User: My target is a NIPSNAP domain-containing protein from Neorhizobium: MNDTITQLATVGPYDLRIYDVLEGEMETLLQVLAELALPMMPEYGIMPVGFWTEETAERLFQISSYSRLEDVQSNWDRFHADPRWQEGLARIRQDRVIVKKVETVLLRGLDSLPSAGSCEAATGGCL

My starting design is a 94-residue minibinder: NEPYKEVIIRALGGKTPLPILVEVGGVSREELKKQIKSLIENAPNREAAKEIIEAANRGEMLTVFLDGKTYDIYPKNFDDAIDLIADIVIESNQ

In silico complex, binder last:
């Protein structure tokens, strides 16, 4: 009778950026993010939600929010074109390559989920 | 009947994108790299191709679009860009 389904509200839009980090370069990437990129991101409408690494330290994951999904690519394009980014990145990385690639996945919120708390309450975890 | 994928490559700063149509079925990794290199070097839009080759050789970031996903790659030179693009194509094709 009483349904405990919790529905997720759409707060986004969001993206997920997945950085493939070269061996031994995670600390360099973290320095780039903390000293150079994070202060600049809000100026370009990129609002970081959080950062995570794999336990193996091979990849870094970033979720950010934006006013609109249409803005994600253009906001990052303007960010990357800023001389502060280009010159600052070159200064920190010198002649090394620190990231192999960055994949961007656009995310949208769900209108509803199956009964997320309907285990067993919460047994089995799913519907 | 071999599957093809459209790969779109763009140099930094909103430069003109370069689409290439890559055959992914039944080809080895080395054949794929040769194909990608040739498609870029002989692309009809010569200026876009030149911008990409020169940007890669300067070590600048390139953006690759494939299967609705965007990838920023950081090649050391043009040959390295070919390797990175080939890896993306292979990964997308599983």
């Amino acid at each position: 009778m009483n349904d405990t389904i919790t529905q997720l509200a759409t707060v986004g839009p969001y993206d997920l950026r997945i950085y493939d980090v070269l061996e031994g370069e995670m600390e360099t990437l973290l320095q780039v993010l903390a000293e150079l990129a994070l202060p600049m991101m809000p100026e370009y409408g990129i609002m970081p939600v959080g950062f995570w690494t794999e336990e193996t330290a091979e990849r870094l994951f970033q979720i950010s929010s934006y006013s609109r999904l249409e803005d994600v690519q253009s906001n990052w394009d303007r960010f990357h074109a800023d001389p502060r980014w280009q010159e600052g990145l070159a200064r920190i990385r010198q002649d090394r390559v620190i990231v192999k690639k960055v994949e961007t996945v656009l995310l949208r919120g769900l209108d509803s989920l199956p009964s997320a708390g309907s285990c067993e309450a919460a047994t089995g975890g799913c519907l | 009947n071999e599957p093809y994928k459209e790969v779109i490559i763009r140099a930094l700063g909103g430069k003109t994108p370069l689409p290439i149509l890559v055959e992914v079925g039944g080809v080895s990794r080395e054949e794929l790299k040769k194909q990608i290199k040739s498609l870029i070097e002989n692309a009809p839009n010569r200026e876009a191709a030149k911008e990409i080759i020169e940007a890669a050789n300067r070590g600048e970031m390139l953006t690759v679009f494939l299967d609705g996903k965007t990838y920023d790659i950081y090649p050391k030179n043009f040959d390295d860009a070919i390797d990175l693009i080939a890896d993306i194509v292979i990964e997308s094709n599983q």

Where do they meet?

Expert: The structures and effects on binding described here are all computed predictions, not measurements. The binder's fourth strand pairs with a target strand, with backbone hydrogen bonds from T70 and D72 to target T104 and V102. Binder R10, K69, D72, D87 and E91 form salt bridges with target D77, E103, R17, K100 and K101, respectively. From the binder's loops, L12 and M61 rest on H80 in a target helix, while Y74 and K76 cover target V97, V99 and V102.

User: For the first trial, is E51K predicted to be favourable or unfavourable for binding?

Expert: Neither; it looks neutral. This position in the binder's second helix has no lasting contact with the target as glutamate or lysine, which probably explains why reversing its charge matters little. The starting design remains the reference, the best design so far, on which each trial builds.

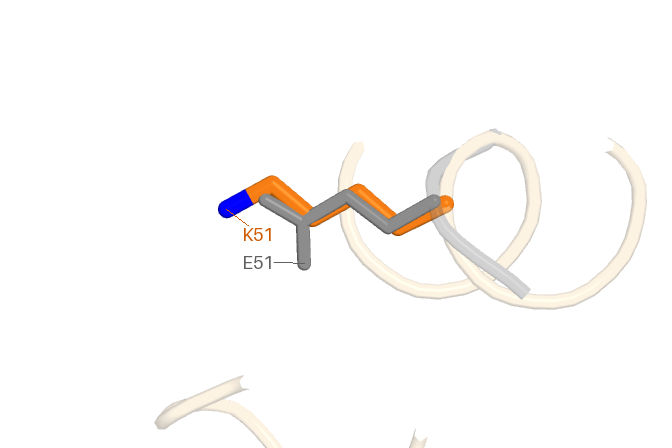
E51K, with the old side chain gray and the new one orange; target residues, blue in close-ups, are too distant to appear here. Dashes in these pictures mark polar contacts in a single prediction; the discussion ignores those that don't recur across predictions.

User: Is predicted binding preserved with L12F and K34E together?

Expert: Yes, essentially preserved in the prediction. In the binder's loop, phenylalanine keeps leucine's contact with target H80 and also reaches target Q86. Binder position 34, in the first helix, stays out of the interface. Neither mutation is kept.

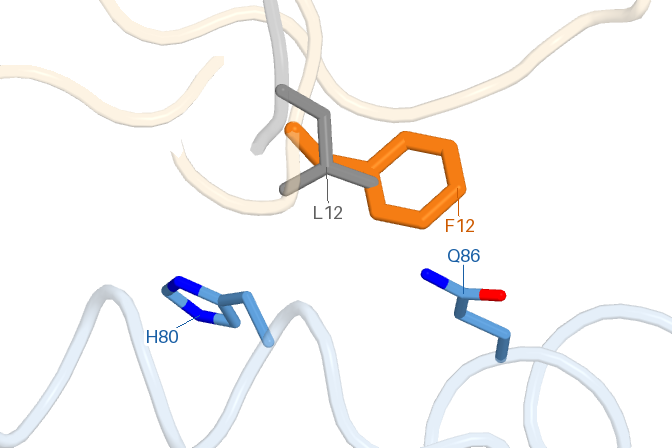
L12F beside target H80 and Q86.

User: Does the variant with D72M and I88E lose affinity?

Expert: Yes, a large loss is predicted. Methionine cannot form the salt bridge from binder D72 to target R17, and glutamate puts a charge where I88, in the binder's third helix, lies against target K101. The variant cannot be placed reliably on the target, so its contacts are unknown, and neither mutation can be blamed alone.

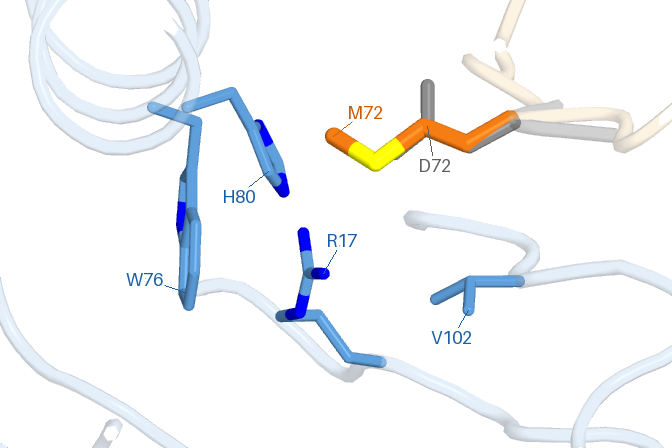
D72M with target R17, W76, H80 and V102.

User: Should I expect I73Q to boost binding?

Expert: No, expect a decline. Both side chains only graze target K100 and K101, but neighbouring binder Y74 loses its contact with target V102. Isoleucine suits strands, so it may help by holding this one in shape.

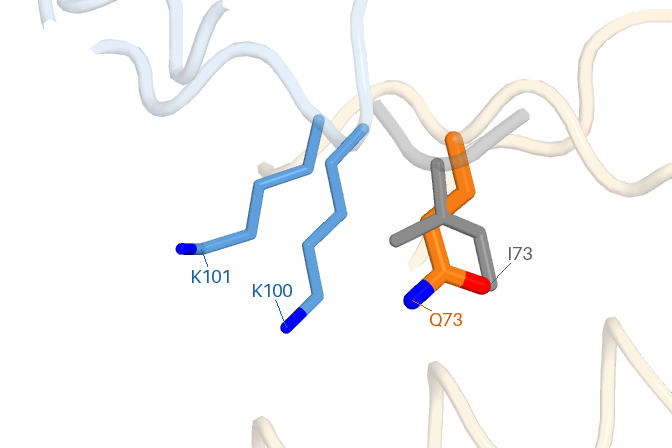
I73Q near target K100 and K101.

User: In which direction does L12H push binding?

Expert: Nowhere; predicted binding stays put. The binder's loop gives up leucine's packing against target H80, while histidine touches and hydrogen-bonds to target Q86. It looks like an even trade, and the reference is unchanged.

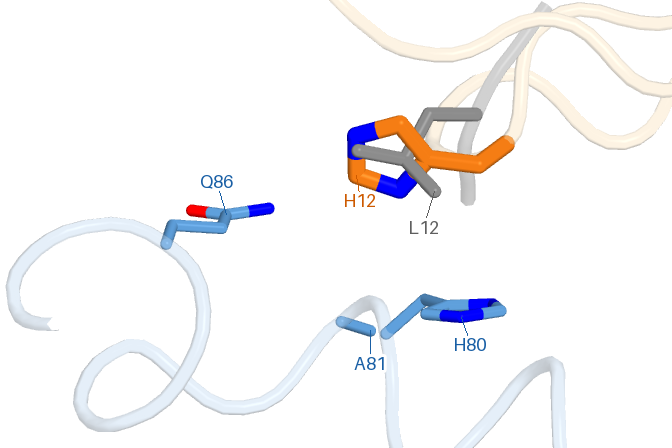
L12H with target H80, A81 and Q86.

User: Is T70E with Y71H favourable or unfavourable?

Expert: Strongly unfavourable, by prediction. In the reference, binder T70 pairs its backbone with target T104, and binder Y71 lies across target K101 and E103. The variant has no dependable bound structure. A new charge and a smaller ring may unsettle the paired strand, but their effects cannot be separated.

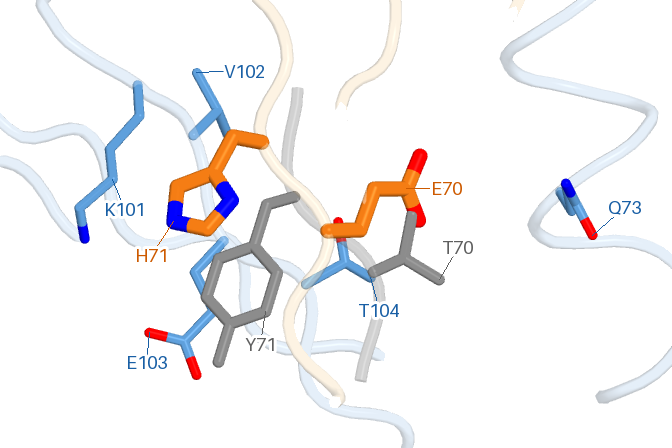
T70E and Y71H with target Q73 and K101 through T104.

User: Is binding preserved with T70I and D72E?

Expert: No, it is predicted to be reduced. Both strand positions keep their backbone hydrogen bonds, and binder E72 still forms a salt bridge with target R17. Binder I70 and E72 even add packing against target Q73 and V102, respectively, so the contacts do not explain the decline.

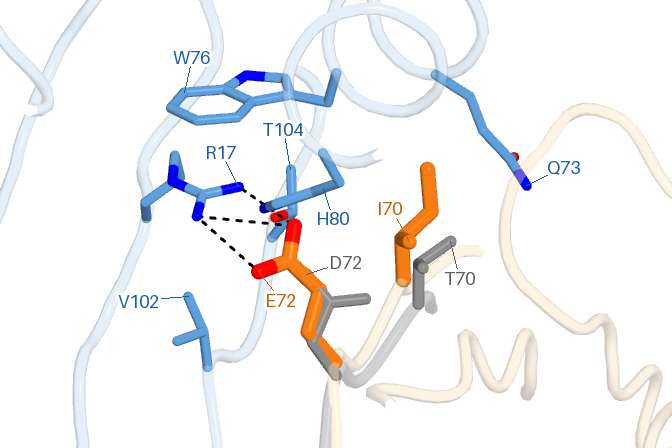
T70I and D72E among target residues including R17, Q73, V102 and T104.

User: Does the variant with Y71K and I73L lose affinity?

Expert: Yes, computed affinity falls sharply, and no trustworthy bound arrangement emerges. Lysine replaces the binder ring that covers target K101 and E103, possibly setting like charges side by side. Binder I73 hardly reaches the target, but leucine may support the strand differently. Either mutation could be responsible.

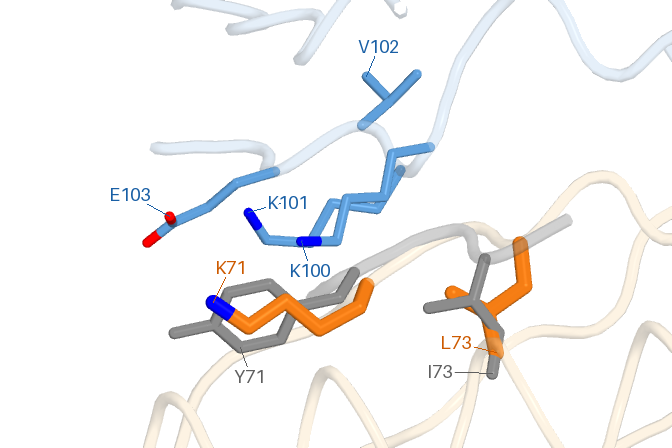
Y71K and I73L opposite target K100 through E103.

User: Should I expect D72N with S92A to boost binding?

Expert: Yes, a large boost is predicted, and this variant becomes the reference. Binder N72 keeps the backbone bond to target V102 but gives up the salt bridge with target R17. Position 92, in the binder's third helix, makes no stable target contact before or after.

Elsewhere, binder L12 gains packing against target D77 and A81, as does binder I73 against target K101, while the salt bridges from binder K69 and D87 disappear. The binder may be settling into a better-packed position, though neither mutation can take the credit alone.

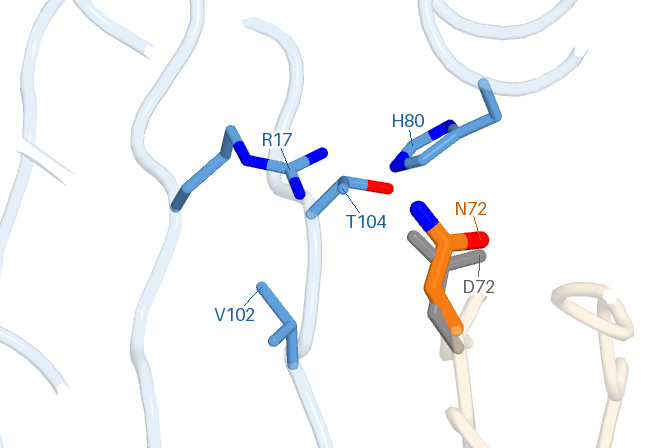
D72N with target R17, H80, V102 and T104.

User: In which direction does G59Y push binding?

Expert: Steeply downward, in the prediction. Glycine in this binder loop only brushes target R93, whereas tyrosine leans on it. Binder F65 gains contact with target Q73, and binder K69 regains its salt bridge with target E103. However, binder L12 leaves target D77 and A81, and binder Y74 loses a hydrogen bond to target R17. The added bulk may shift the whole binder.

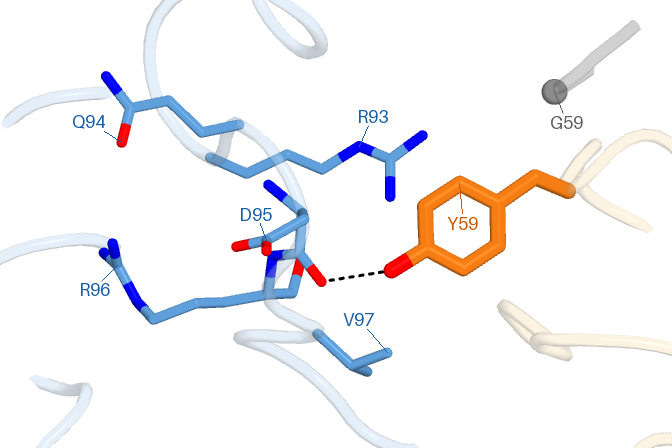
G59Y beside target R93 through V97.

User: Is L12Y with P75W favourable or unfavourable?

Expert: It is predicted to be very unfavourable. Binder Y12 keeps target H80 and A81 but trades D77 for Q86. In the loop after the binder's fourth strand, the backbone hydrogen bond from P75 to target R93 gives way to tryptophan resting on target V97. Binder Y74 also loses its hydrogen bonds to target R17 and H80. This trial cannot apportion the damage.

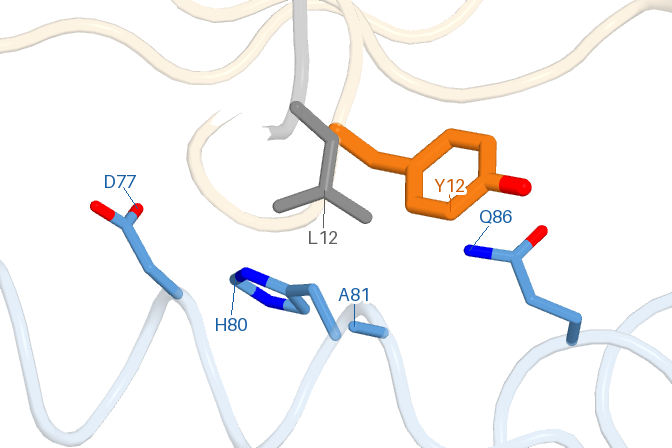
L12Y with target D77, H80, A81 and Q86.

User: Is binding preserved with P75W alone?

Expert: No, modelled binding is greatly reduced, so this mutation is harmful by itself. Contact with target V97 again replaces the backbone bond to target R93. Binder Y74 gains a backbone bond to target K100 but loses its bond to target R17, and binder L12 slips from target D77 and A81 toward Q86. Proline's rigidity probably sets the loop's shape.

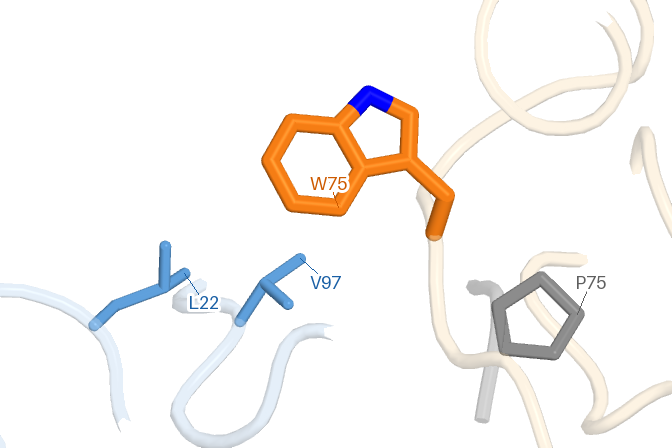
P75W near target L22 and V97.

User: Does the K76E variant lose affinity?

Expert: Yes, expect a large loss. Binder K76 lies along D95 and V97 in a target loop, whereas glutamate touches only V97. Binder Y74 loses its bonds to target R17 and H80, and binder L12 loses target D77. Repulsion from the target's acidic D95 is a plausible cause.

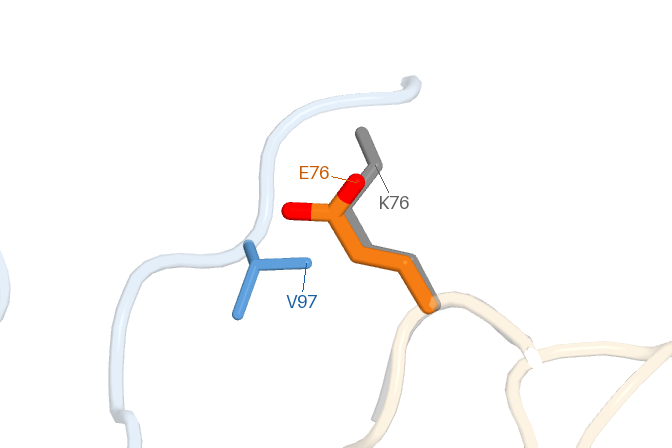
K76E beside target V97, with the old binder laid onto the new pose.

User: Should I expect E60D to boost binding?

Expert: No, expect a steep decline. Glutamate in this binder loop just reaches target Q86, and the shorter aspartate has no persistent target contact. That small local difference hardly explains the result, although binder L12 again loses target D77 and A81, and binder Y74 its bond to target R17.

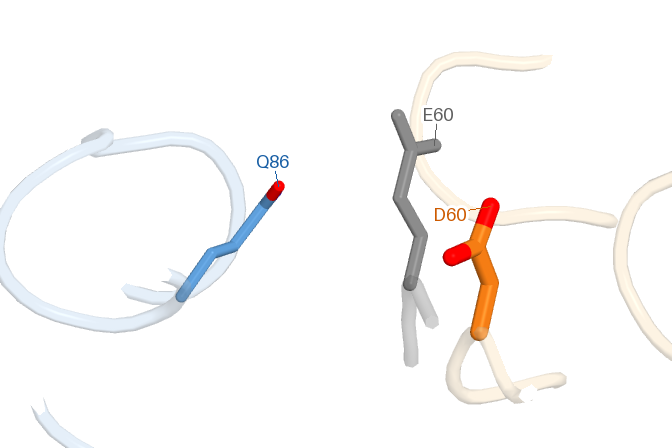
E60D near target Q86.

User: In which direction do L12K and M61A push binding?

Expert: Far downward, by prediction, leaving the binder's placement uncertain. In the reference, both loop residues press against target H80, with L12 also covering target D77 and A81. Charging one and shortening the other probably dismantles this hydrophobic patch, though their separate shares are unknown.

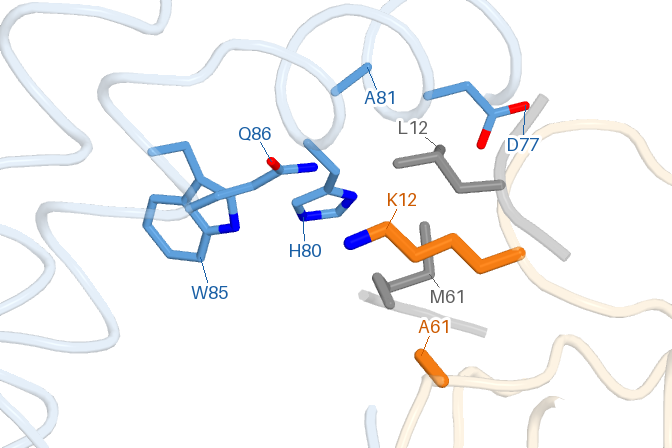
L12K and M61A with target D77, H80, A81, W85 and Q86.

User: Is L12W favourable or unfavourable?

Expert: Strongly unfavourable, as computed. Tryptophan keeps target H80 and A81 but exchanges D77 for Q86. New hydrogen bonds join binder G59 and T70 to target R93 and Q73, yet binder Y74 loses its bonds to target R17 and H80, and binder I73 leaves target K101. The large ring may displace this reference's packing. Phenylalanine and histidine look tolerated here, but they are smaller and their trials use the starting design.

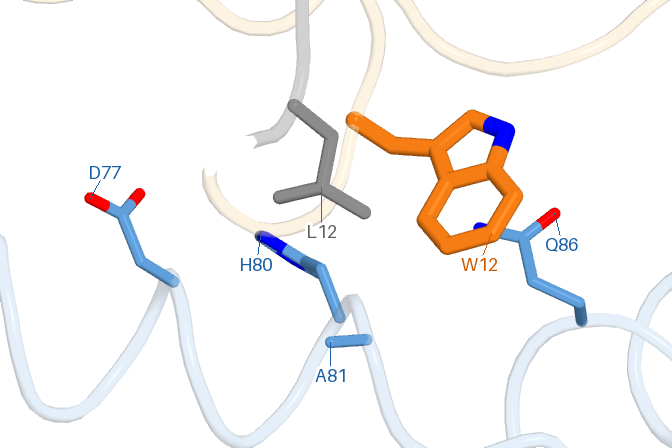
L12W with target D77, H80, A81 and Q86.

User: Is binding preserved in the K76L variant?

Expert: Preserved and improved, according to the prediction, so it becomes the reference. Leucine keeps lysine's contacts with target D95 and V97 and adds target R93 and R96. An uncharged, hydrophobic side chain can probably lie along those arginines without the repulsion lysine would meet, or that glutamate would meet from target D95.

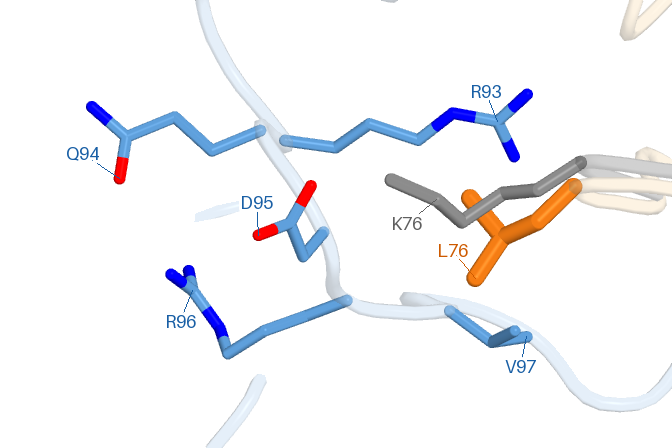
K76L beside target R93 through V97.

User: Which design is best overall?

Expert: The one carrying D72N, K76L and S92A, which has a confidently modelled interface and far better predicted binding than the start: NEPYKEVIIRALGGKTPLPILVEVGGVSREELKKQIKSLIENAPNREAAKEIIEAANRGEMLTVFLDGKTYNIYPLNFDDAIDLIADIVIEANQ

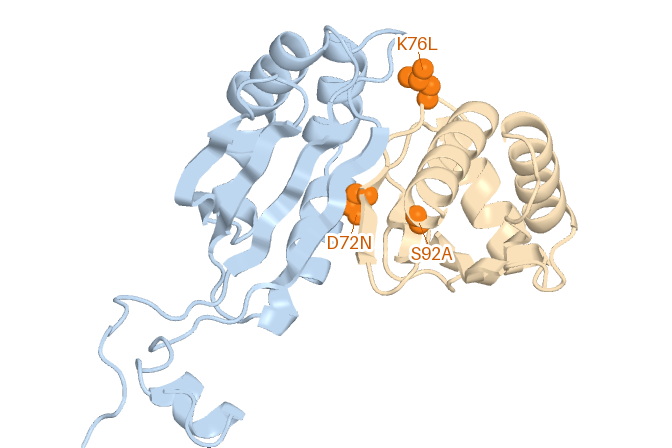
The final complex, with the target pale blue, the binder pale orange and side chains that differ from the start as orange spheres.

User: What does this target want from a binder?

Expert: The predictions favour a binder strand paired with target V102 and T104, carrying tyrosine at 71 and isoleucine at 73 against target K101. At binder position 72 they favour neutral asparagine, seen only together with A92. In the following loop, binder Y74 hydrogen-bonds to target R17 and H80 and nestles against target W85, L89 and V99. Next to it, rigid P75 and hydrophobic L76 suit the target's R93 to V97 stretch.

On the target helix, the favoured design places hydrophobic binder L12 and M61 against H80, with binder R10 bridging to target D77. Binder L84, I88 and E91 meet target K100 and K101.

The predictions argue against glutamine at binder position 73, large rings at 59 and 75, tryptophan at 12, an acid at 76 and shortening E60. Nor do they reward salt bridges for their own sake: the one from binder K69 to target E103 returns in several poorer variants, while the favoured design does without it and keeps binder L12 and Y74 seated.